# Replacements in a minibinder against a putative acetyltransferase

The target is a putative acetyltransferase from Actinomycetes.

Target sequence: MGLVSYDERYWGGGFGTEALRMWTTYLFSRTDALRLDFATYSGNPGMITPGRRLGFVEEGRFRRARRWSGGVHDAVVYGALREEWDQMNH

Starting binder sequence: MILLVLRARLNGGSVLESFIEKDDEGRIIIRLADFIIRIDSASSSSDDSRRFIRRLRRRFSEVDPFLERFLSQ

A model of the two together, with the target as the first chain:
Amino acid sequence: MGLVSYDERYWGGGFGTEALRMWTTYLFSRTDALRLDFATYSGNPGMITPGRRLGFVEEGRFRRARRWSGGVHDAVVYGALREEWDQMNH
Amino acid sequence: MILLVLRARLNGGSVLESFIEKDDEGRIIIRLADFIIRIDSASSSSDDSRRFIRRLRRRFSEVDPFLERFLSQ
């Protein structure tokens, strides 16, 4: 599972939350996936905050697995289940 | 630069990865398998964010054929 950097400047103004919502809903509507996930590093609130706001749940954490500019961070995985996504009326 | 990656694990065990990226000119690129959409760059204002979201929604009909090709393999 790969780690993805996040540019906070692009996700400001609510764009990140709305994009994540629409893309997640689209993929669930067009696939038979029971869940979706994304991976990031523990110091990335620009991905973590939108994920938590939309009901993604931390499902994995690998301590000190990611070195990023200026520090060492955990690798974290957030997931969403189809049945939960449908119940939240996204 | 990659801005967002979502992974869908399908019942057959394959993984569909989708990417939202930024090119050197600041345009937002969505990549799904071999399908690529280039969208005007977003700004920091909330109005520009809503405009981007509306444009993305209109492009779903362009994504569907490529997604169905991937799923049928």

All structures and changes in binding described here come from computer prediction, not laboratory measurement.

## Round 1: Arg7 to Ile and Asp64 to Tyr

The starting binder is the first template, the design on which replacements are made. Its Arg7, in the first strand, forms a backbone hydrogen bond with target Asp37. Its helical Asp64 hydrogen-bonds to target Tyr26 and forms a salt bridge with target Arg30.

With Ile and Tyr in these places, predicted binding is much weaker, and the template is retained. The variant cannot be placed reliably on the target, so contacts cannot show which replacement is responsible.

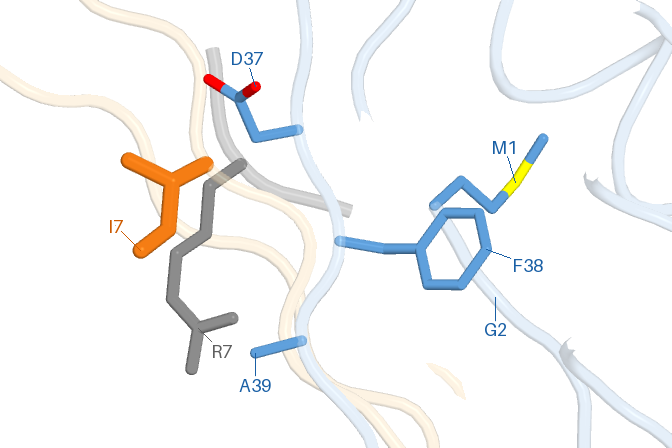
Arg7 to Ile, with the old side chain gray, the new one orange, and target residues including Asp37, Phe38 and Ala39 blue. The close-ups each come from a single predicted structure, whose polar contacts are dashed; the discussion ignores those that don't recur across predictions.

## Round 2: Phe52 to Ile and Asp64 to Tyr

Binder Asp64 again becomes Tyr, while Ile replaces Phe52, a helix residue resting against target Phe15.

The pair is predicted to impair binding and is dropped. Again no dependable binding mode emerges. Loss of the salt bridge to target Arg30 could contribute in both rounds, although neither isolates it.

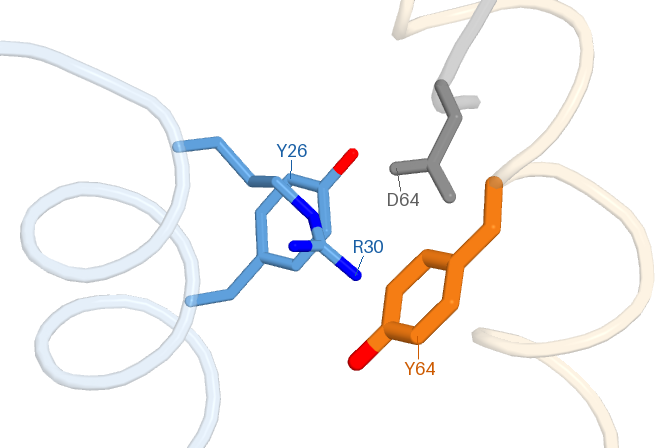
Asp64 to Tyr, with target Tyr26 and Arg30.

## Round 3: Arg9 to Tyr and Lys22 to Arg

Arg9, in the binder's first strand, only grazes target Ala33, Leu34 and Arg35. Lys22, in its second strand, has marginal contact with target Asp7.

Predicted affinity increases, and this variant becomes the template. Tyr9 pairs its backbone with target Arg35, lies against Arg35 and Asp37, and hydrogen-bonds to the latter. Binder Ile37 also gains contact with target Trp23. Since Arg22 finds no lasting partner, firmer strand pairing through Tyr9 is the likelier explanation, though it is not tested alone.

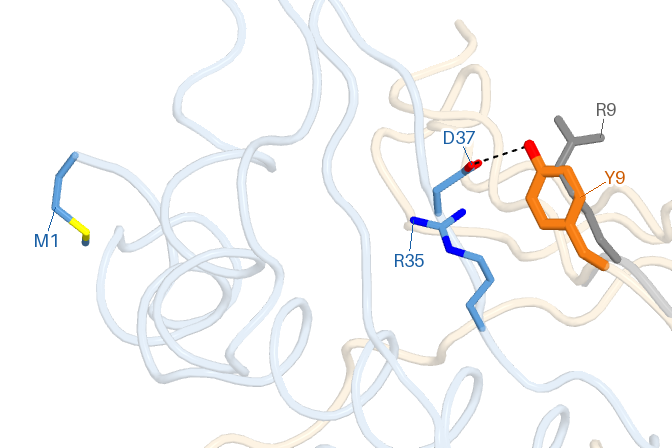
Arg9 to Tyr, with target Met1, Arg35 and Asp37.

## Round 4: Ser43 to Leu and Phe60 to Arg

Ser43, in a binder loop, just reaches target Phe15. Phe60, in the binder helix, sits against target Met22, Trp23 and Tyr26.

The variant is a poorer predicted binder and is set aside. The binder shifts, with Leu43 meeting target Trp11, Glu18 and Ala19, while Arg60 holds no stable contact. A charged side chain probably suits the nonpolar patch less well than a phenyl ring does.

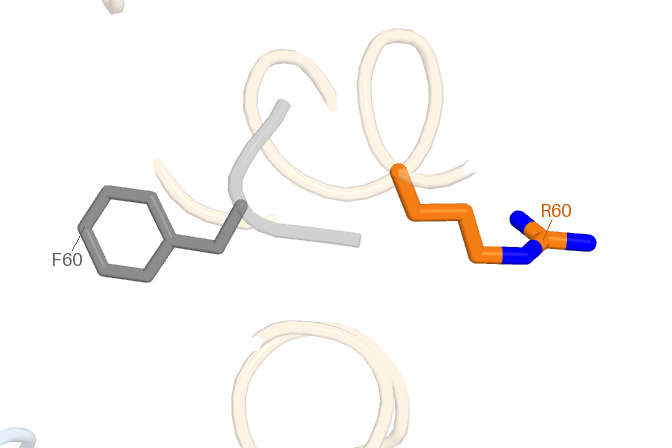
Phe60 to Arg, with the old binder superimposed on the new pose and no target residue near enough to draw.

## Round 5: Leu4 to Met

Leu4, in the binder's first strand, contacts target Phe38 and Met47.

The replacement is predicted to be neutral, and the template keeps Leu. Met4 preserves these contacts and also reaches target Leu20, suggesting that either nonpolar side chain fills the site adequately.

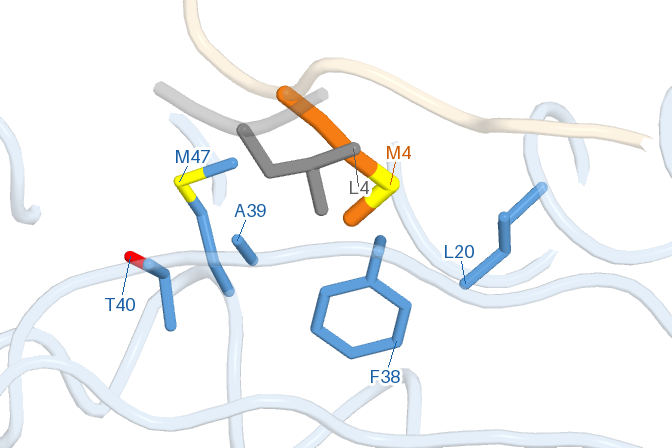
Leu4 to Met, with target residues including Leu20, Phe38 and Met47.

## Round 6: Ile28 to Leu and Ile30 to Arg

Both positions lie in the binder's third strand, where Ile28 touches target Trp11 and Ile30 touches target Trp23.

Predicted affinity decreases sharply, and neither replacement is kept. The modelled arrangement is uncertain. Putting a charge into the nonpolar packing around target Trp23 is a plausible cause, but the altered branching at binder position 28 may also matter.

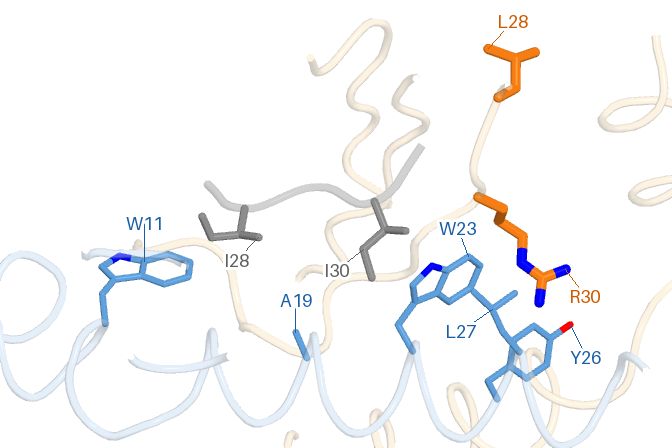
Ile28 to Leu and Ile30 to Arg, overlaid on the template's pose, with target residues including Trp11 and Trp23.

## Round 7: Leu71 to Gly

Leu71, in the loop after the binder helix, leans on target Arg30 and Thr31.

Predicted binding is about the same, so the template stands. Gly71 makes no persistent contact, and binder Ile37 loses touch with target Trp23. The packing of Leu71 thus appears dispensable.

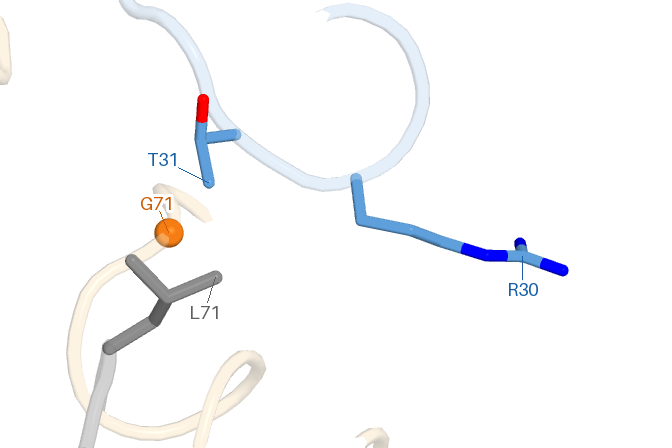
Leu71 to Gly, with target Arg30 and Thr31.

## Round 8: Ile37 to Lys and Ile39 to Tyr

Ile37, in the binder's fourth strand, contacts target Trp23. Ile39, in the following loop, has no regular partner on the target.

The combination is predicted to be strongly deleterious and is discarded. No trustworthy complex is obtained. Lys may bring an unfavorable charge near target Trp23, or Tyr may crowd the interface.

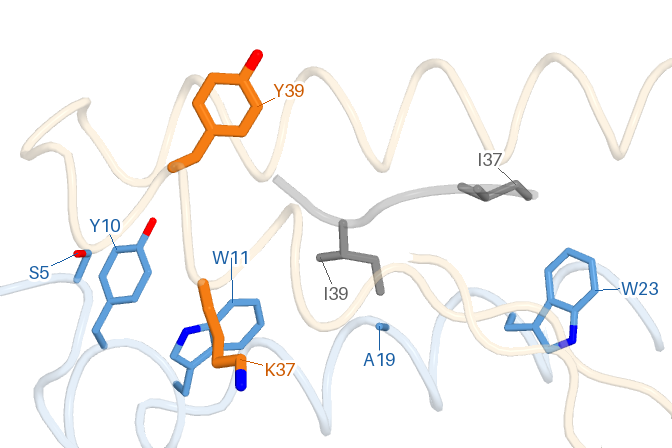
Ile37 to Lys and Ile39 to Tyr, overlaid on the template's pose, with target residues including Trp11, Ala19 and Trp23.

## Round 9: Ile2 to Trp and Ile30 to Tyr

Ile2, near the binder's amino terminus, makes no consistent target contact, whereas binder Ile30 lies against target Trp23.

Predicted binding is weaker, and the template is unchanged. Trp2 only brushes target Leu3 and Met47. Tyr30 still meets target Trp23, but binder Leu32 and Ile37 lose that residue as Leu6 and Ile20 gain it. The larger ring may disturb a well-fitted cluster.

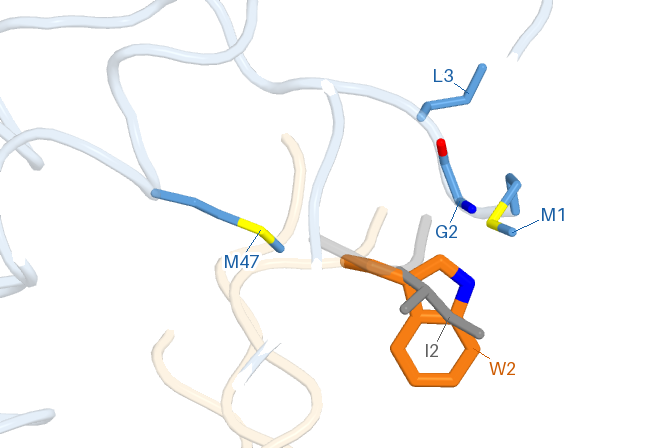
Ile2 to Trp, with target residues including Leu3 and Met47.

## Round 10: Ile2 to Pro and Ser44 to Asn

Binder Ile2 and Ser44 both lie in loops, and neither engages the target steadily.

The pair is predicted to improve binding and enters the template. Pro2 lightly touches target Trp68, and binder Met1 now rests on that ring, while Asn44 remains unengaged. Proline may restrain the terminus helpfully, but the contacts explain little and the two effects are not separated.

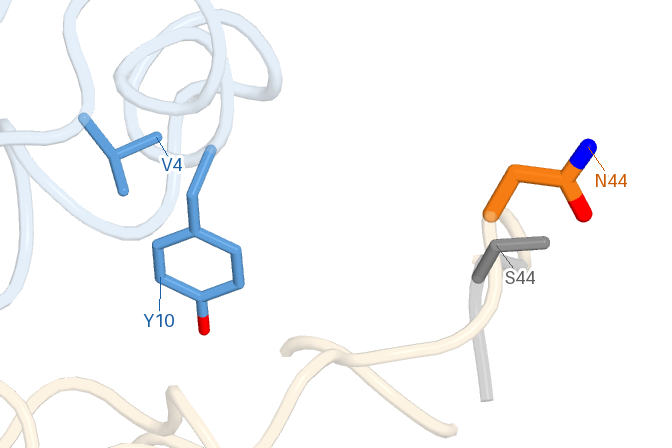
Ser44 to Asn, with target Val4 and Tyr10.

## Round 11: Leu6 to Gln and Arg7 to Phe

In the binder's first strand, Leu6 nestles among target Trp23, Leu27, Phe38 and Phe56. Its neighbor Arg7 forms both a backbone hydrogen bond and a salt bridge with target Asp37.

This is a far poorer predicted binder and is not carried forward. Gln6 hydrogen-bonds to target Thr24 but keeps only Phe38 of the former partners. Phe7 retains the backbone bond and lies against Asp37 without the salt bridge. Either loss could be costly.

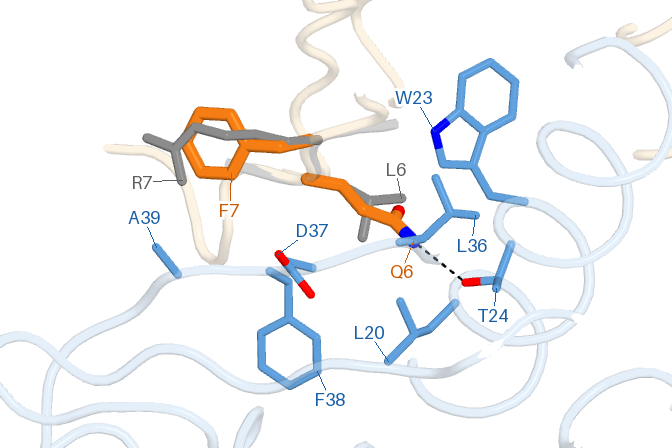
Leu6 to Gln and Arg7 to Phe, with target residues including Trp23, Thr24, Asp37 and Phe38.

## Round 12: Leu6 to Gln

Gln now replaces binder Leu6 alone, in its largely aromatic pocket on the target.

Predicted affinity again decreases greatly, so Leu stays. Gln6 bonds to target Thr24 but gives up the nonpolar packing. This replacement is sufficient for a large loss, probably because the hydrogen bond cannot repay the cost of putting an amide in a hydrophobic site.

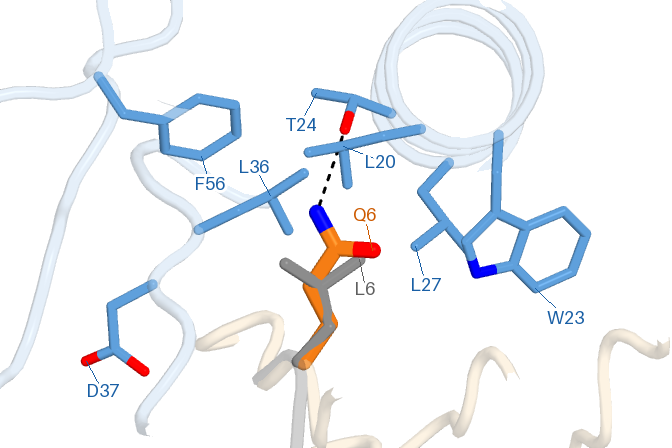
Leu6 to Gln, with target residues including Trp23, Thr24, Leu27 and Phe56.

## Round 13: Val5 to Gln and Asp64 to Asn

Val5, in the binder's first strand, pairs its backbone with target Ala39. Binder Asp64 engages target Tyr26 and Arg30.

The replacements are predicted to impair binding severely and are dropped. Gln5 loses the backbone bond, and binder Leu3 loses its bonds to target Thr40 and Asn44. Asn64 still hydrogen-bonds to target Tyr26 but cannot form the salt bridge. Removing the strand-favoring Val and removing the charge may both contribute.

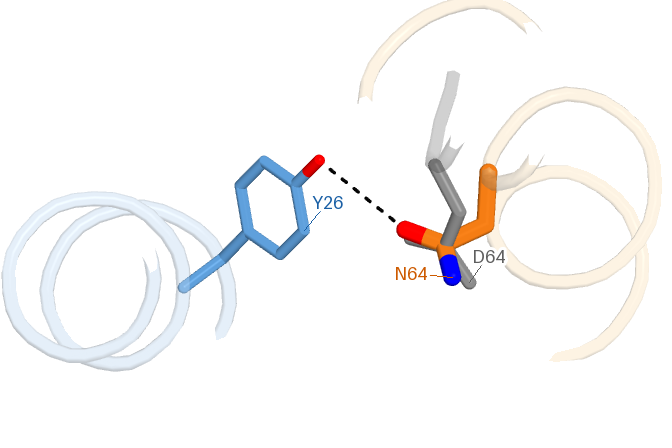
Asp64 to Asn beside target Tyr26, with the old binder superimposed on the new pose.

## Round 14: Ile28 to Phe and Leu56 to Met

Binder Ile28 contacts target Trp11 from the third strand, and binder Leu56 contacts target Ala19 and Met22 from the helix.

Predicted binding is much weaker, leaving the template in place. Both new residues keep the old partners, with Phe28 adding target Gly16 and Met56 adding target Trp23, while binder Ile39 loses target Ala19. These contacts do not explain so large a decline.

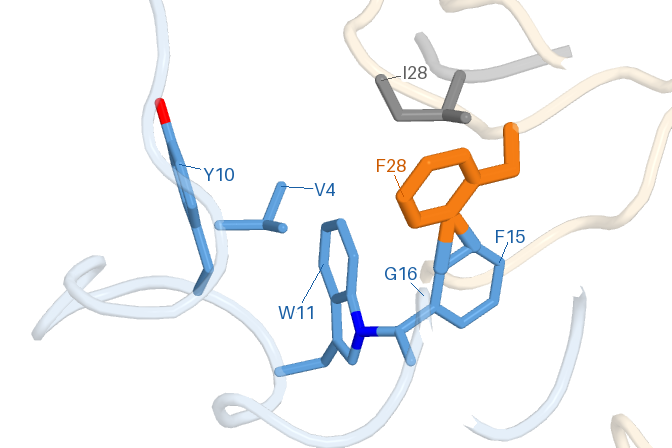
Ile28 to Phe, with target residues including Trp11, Phe15 and Gly16.

## Round 15: Val5 to Lys and Asp64 to Phe

These replacements revisit binder Val5, paired with target Ala39, and binder Asp64, bonded to target Tyr26 and Arg30.

They are predicted to be highly deleterious and are not kept. The binder shifts, Lys5 loses the backbone pairing, and Phe64 rests on target Tyr26 without the former polar bonds. As in round 13, both strand and helix seem to lose anchorage.

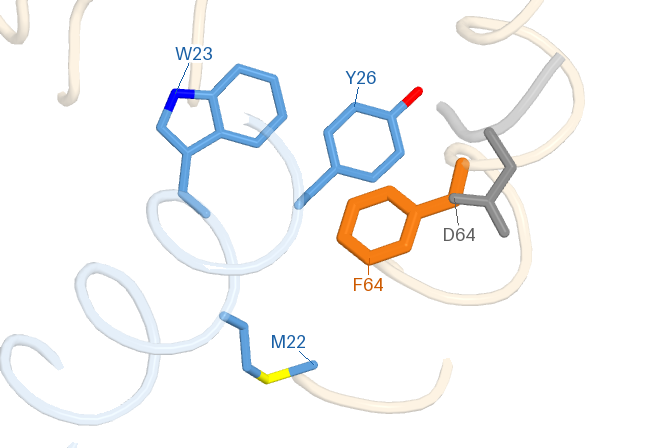
Asp64 to Phe near target Met22, Trp23 and Tyr26, with the old binder superimposed on the new pose.

## Round 16: Leu67 to Phe

Leu67, late in the binder helix, lies against target Tyr26 and Arg30.

The variant is a better predicted binder and becomes the template. Phe67 keeps both partners and extends to target Thr31, while binder Asn11 gains a hydrogen bond to the backbone of target Asp32. The broad ring probably covers the end of the target helix more fully.

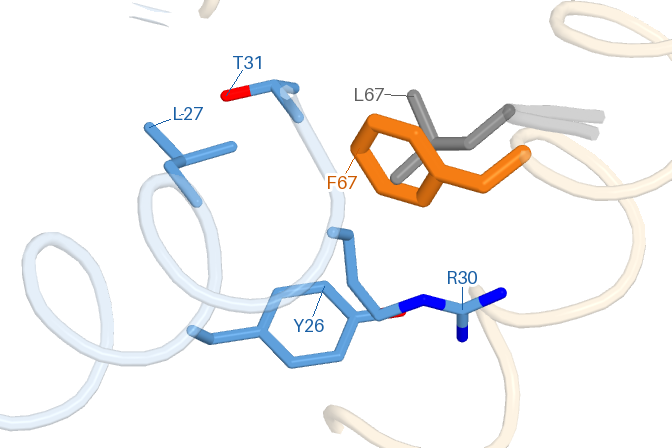
Leu67 to Phe, with target Tyr26, Leu27, Arg30 and Thr31.

## Round 17: Arg7 to Phe and Leu71 to Met

Binder Arg7 holds target Asp37 through both backbone and side chain. Binder Leu71 now only skims target Arg30.

Predicted affinity decreases steeply, and the template is retained. Phe7 keeps just the backbone bond, Met71 has no stable partner, and binder Tyr9 loses its backbone pairing with target Arg35. Because position 71 tolerates Gly in round 7, the loss of Arg7 is the likelier cause.

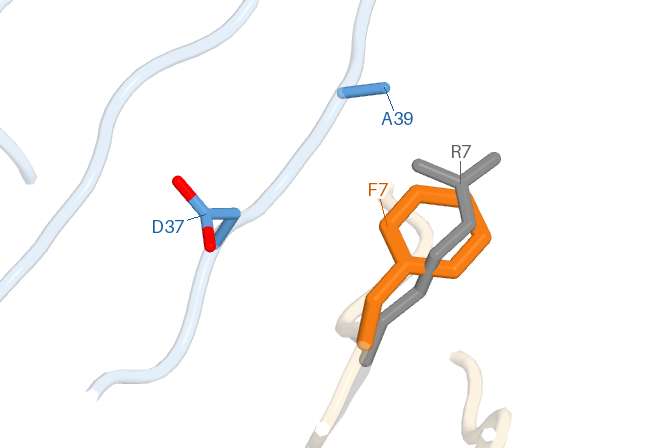
Arg7 to Phe, with target Asp37 and Ala39.

## Round 18: Leu16 to Gln and Arg22 to Lys

In the binder's second strand, Leu16 scarcely reaches target Thr31, and Arg22 has no sustained target contact.

Predicted binding is far weaker, and both replacements are discarded. The variant has no reliable placement, and the sparse original contacts do not account for this. An effect on the binder's own fold is possible.

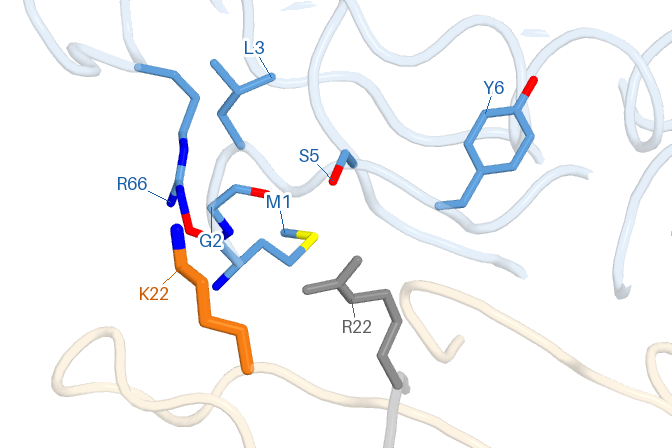
Arg22 to Lys, overlaid on the template's pose, with target residues including Ser5, Tyr6 and Arg66.

## Round 19: Leu4 to Met and Ala8 to Leu

In the binder's first strand, Leu4 contacts target Phe38 and Met47, while the small Ala8 hardly reaches target Ala33, Arg35 and Leu36.

The pair is predicted to be beneficial and is adopted. Met4 again adds target Leu20. Leu8 fits against target Leu27, Thr31, Ala33 and Leu36, although binder Leu6 gives up target Leu27 and Phe38. Since Met4 alone is neutral on an earlier template, the gain probably comes from Leu8 filling space that Ala leaves open.

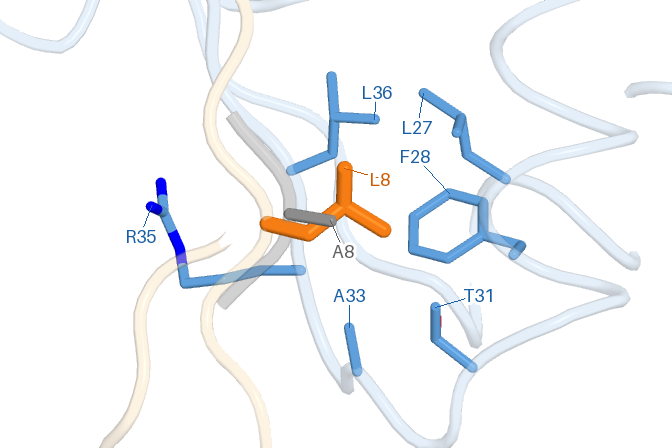
Ala8 to Leu, with target residues including Leu27, Thr31, Ala33 and Leu36.

## The resulting design

The best design carries Ile2 to Pro, Leu4 to Met, Ala8 to Leu, Arg9 to Tyr, Lys22 to Arg, Ser44 to Asn and Leu67 to Phe. Its predicted binding is much stronger than that of the starting binder. The interface is modelled with confidence and now includes a salt bridge from binder Arg22 to target Asp7.

Final binder sequence: MPLMVLRLYLNGGSVLESFIERDDEGRIIIRLADFIIRIDSASNSSDDSRRFIRRLRRRFSEVDPFFERFLSQ

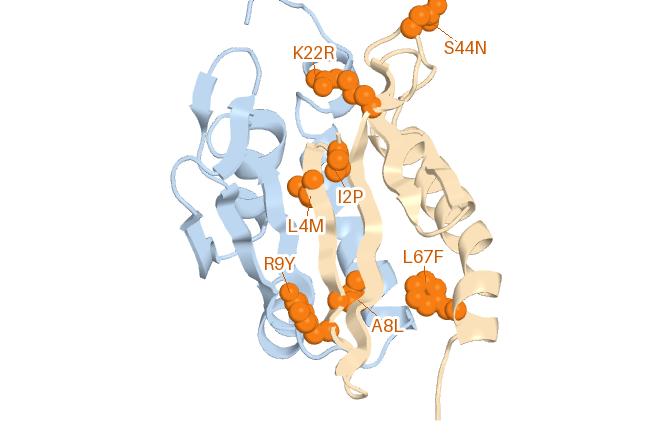
The final complex, with the target pale blue, the binder pale orange, and side chains that differ from the start as orange spheres.

## What this target wants from a binder

The predictions favor a first binder strand that pairs with the target strand at Asp37 and Ala39. Binder positions 4, 6 and 8 suit nonpolar side chains, with Leu or Met at 4 and Leu at 6 and 8. Alternating with them, Val5 supplies backbone pairing, while Arg7 and Tyr9 engage target Asp37.

They also favor a hydrophobic cover for the target's helices. Binder Ile28 meets target Trp11, and binder Ile30, Leu32 and Ile37 surround target Trp23. From the binder helix, Phe52, Leu56, Phe60 and Phe67 cover the target from Phe15 to Thr31, with the acidic Asp64 complementing target Tyr26 and Arg30.

The clearest thing to avoid is a polar residue such as Gln at binder position 6. Paired replacements also argue, less directly, against positive charges at 30, 37 and 60, aromatic rings at 28 and 30, and the loss of Val5, Arg7, Leu16 or Asp64. Added bulk is favored at positions 8 and 67, where it extends nonpolar packing around target Leu27 and Thr31.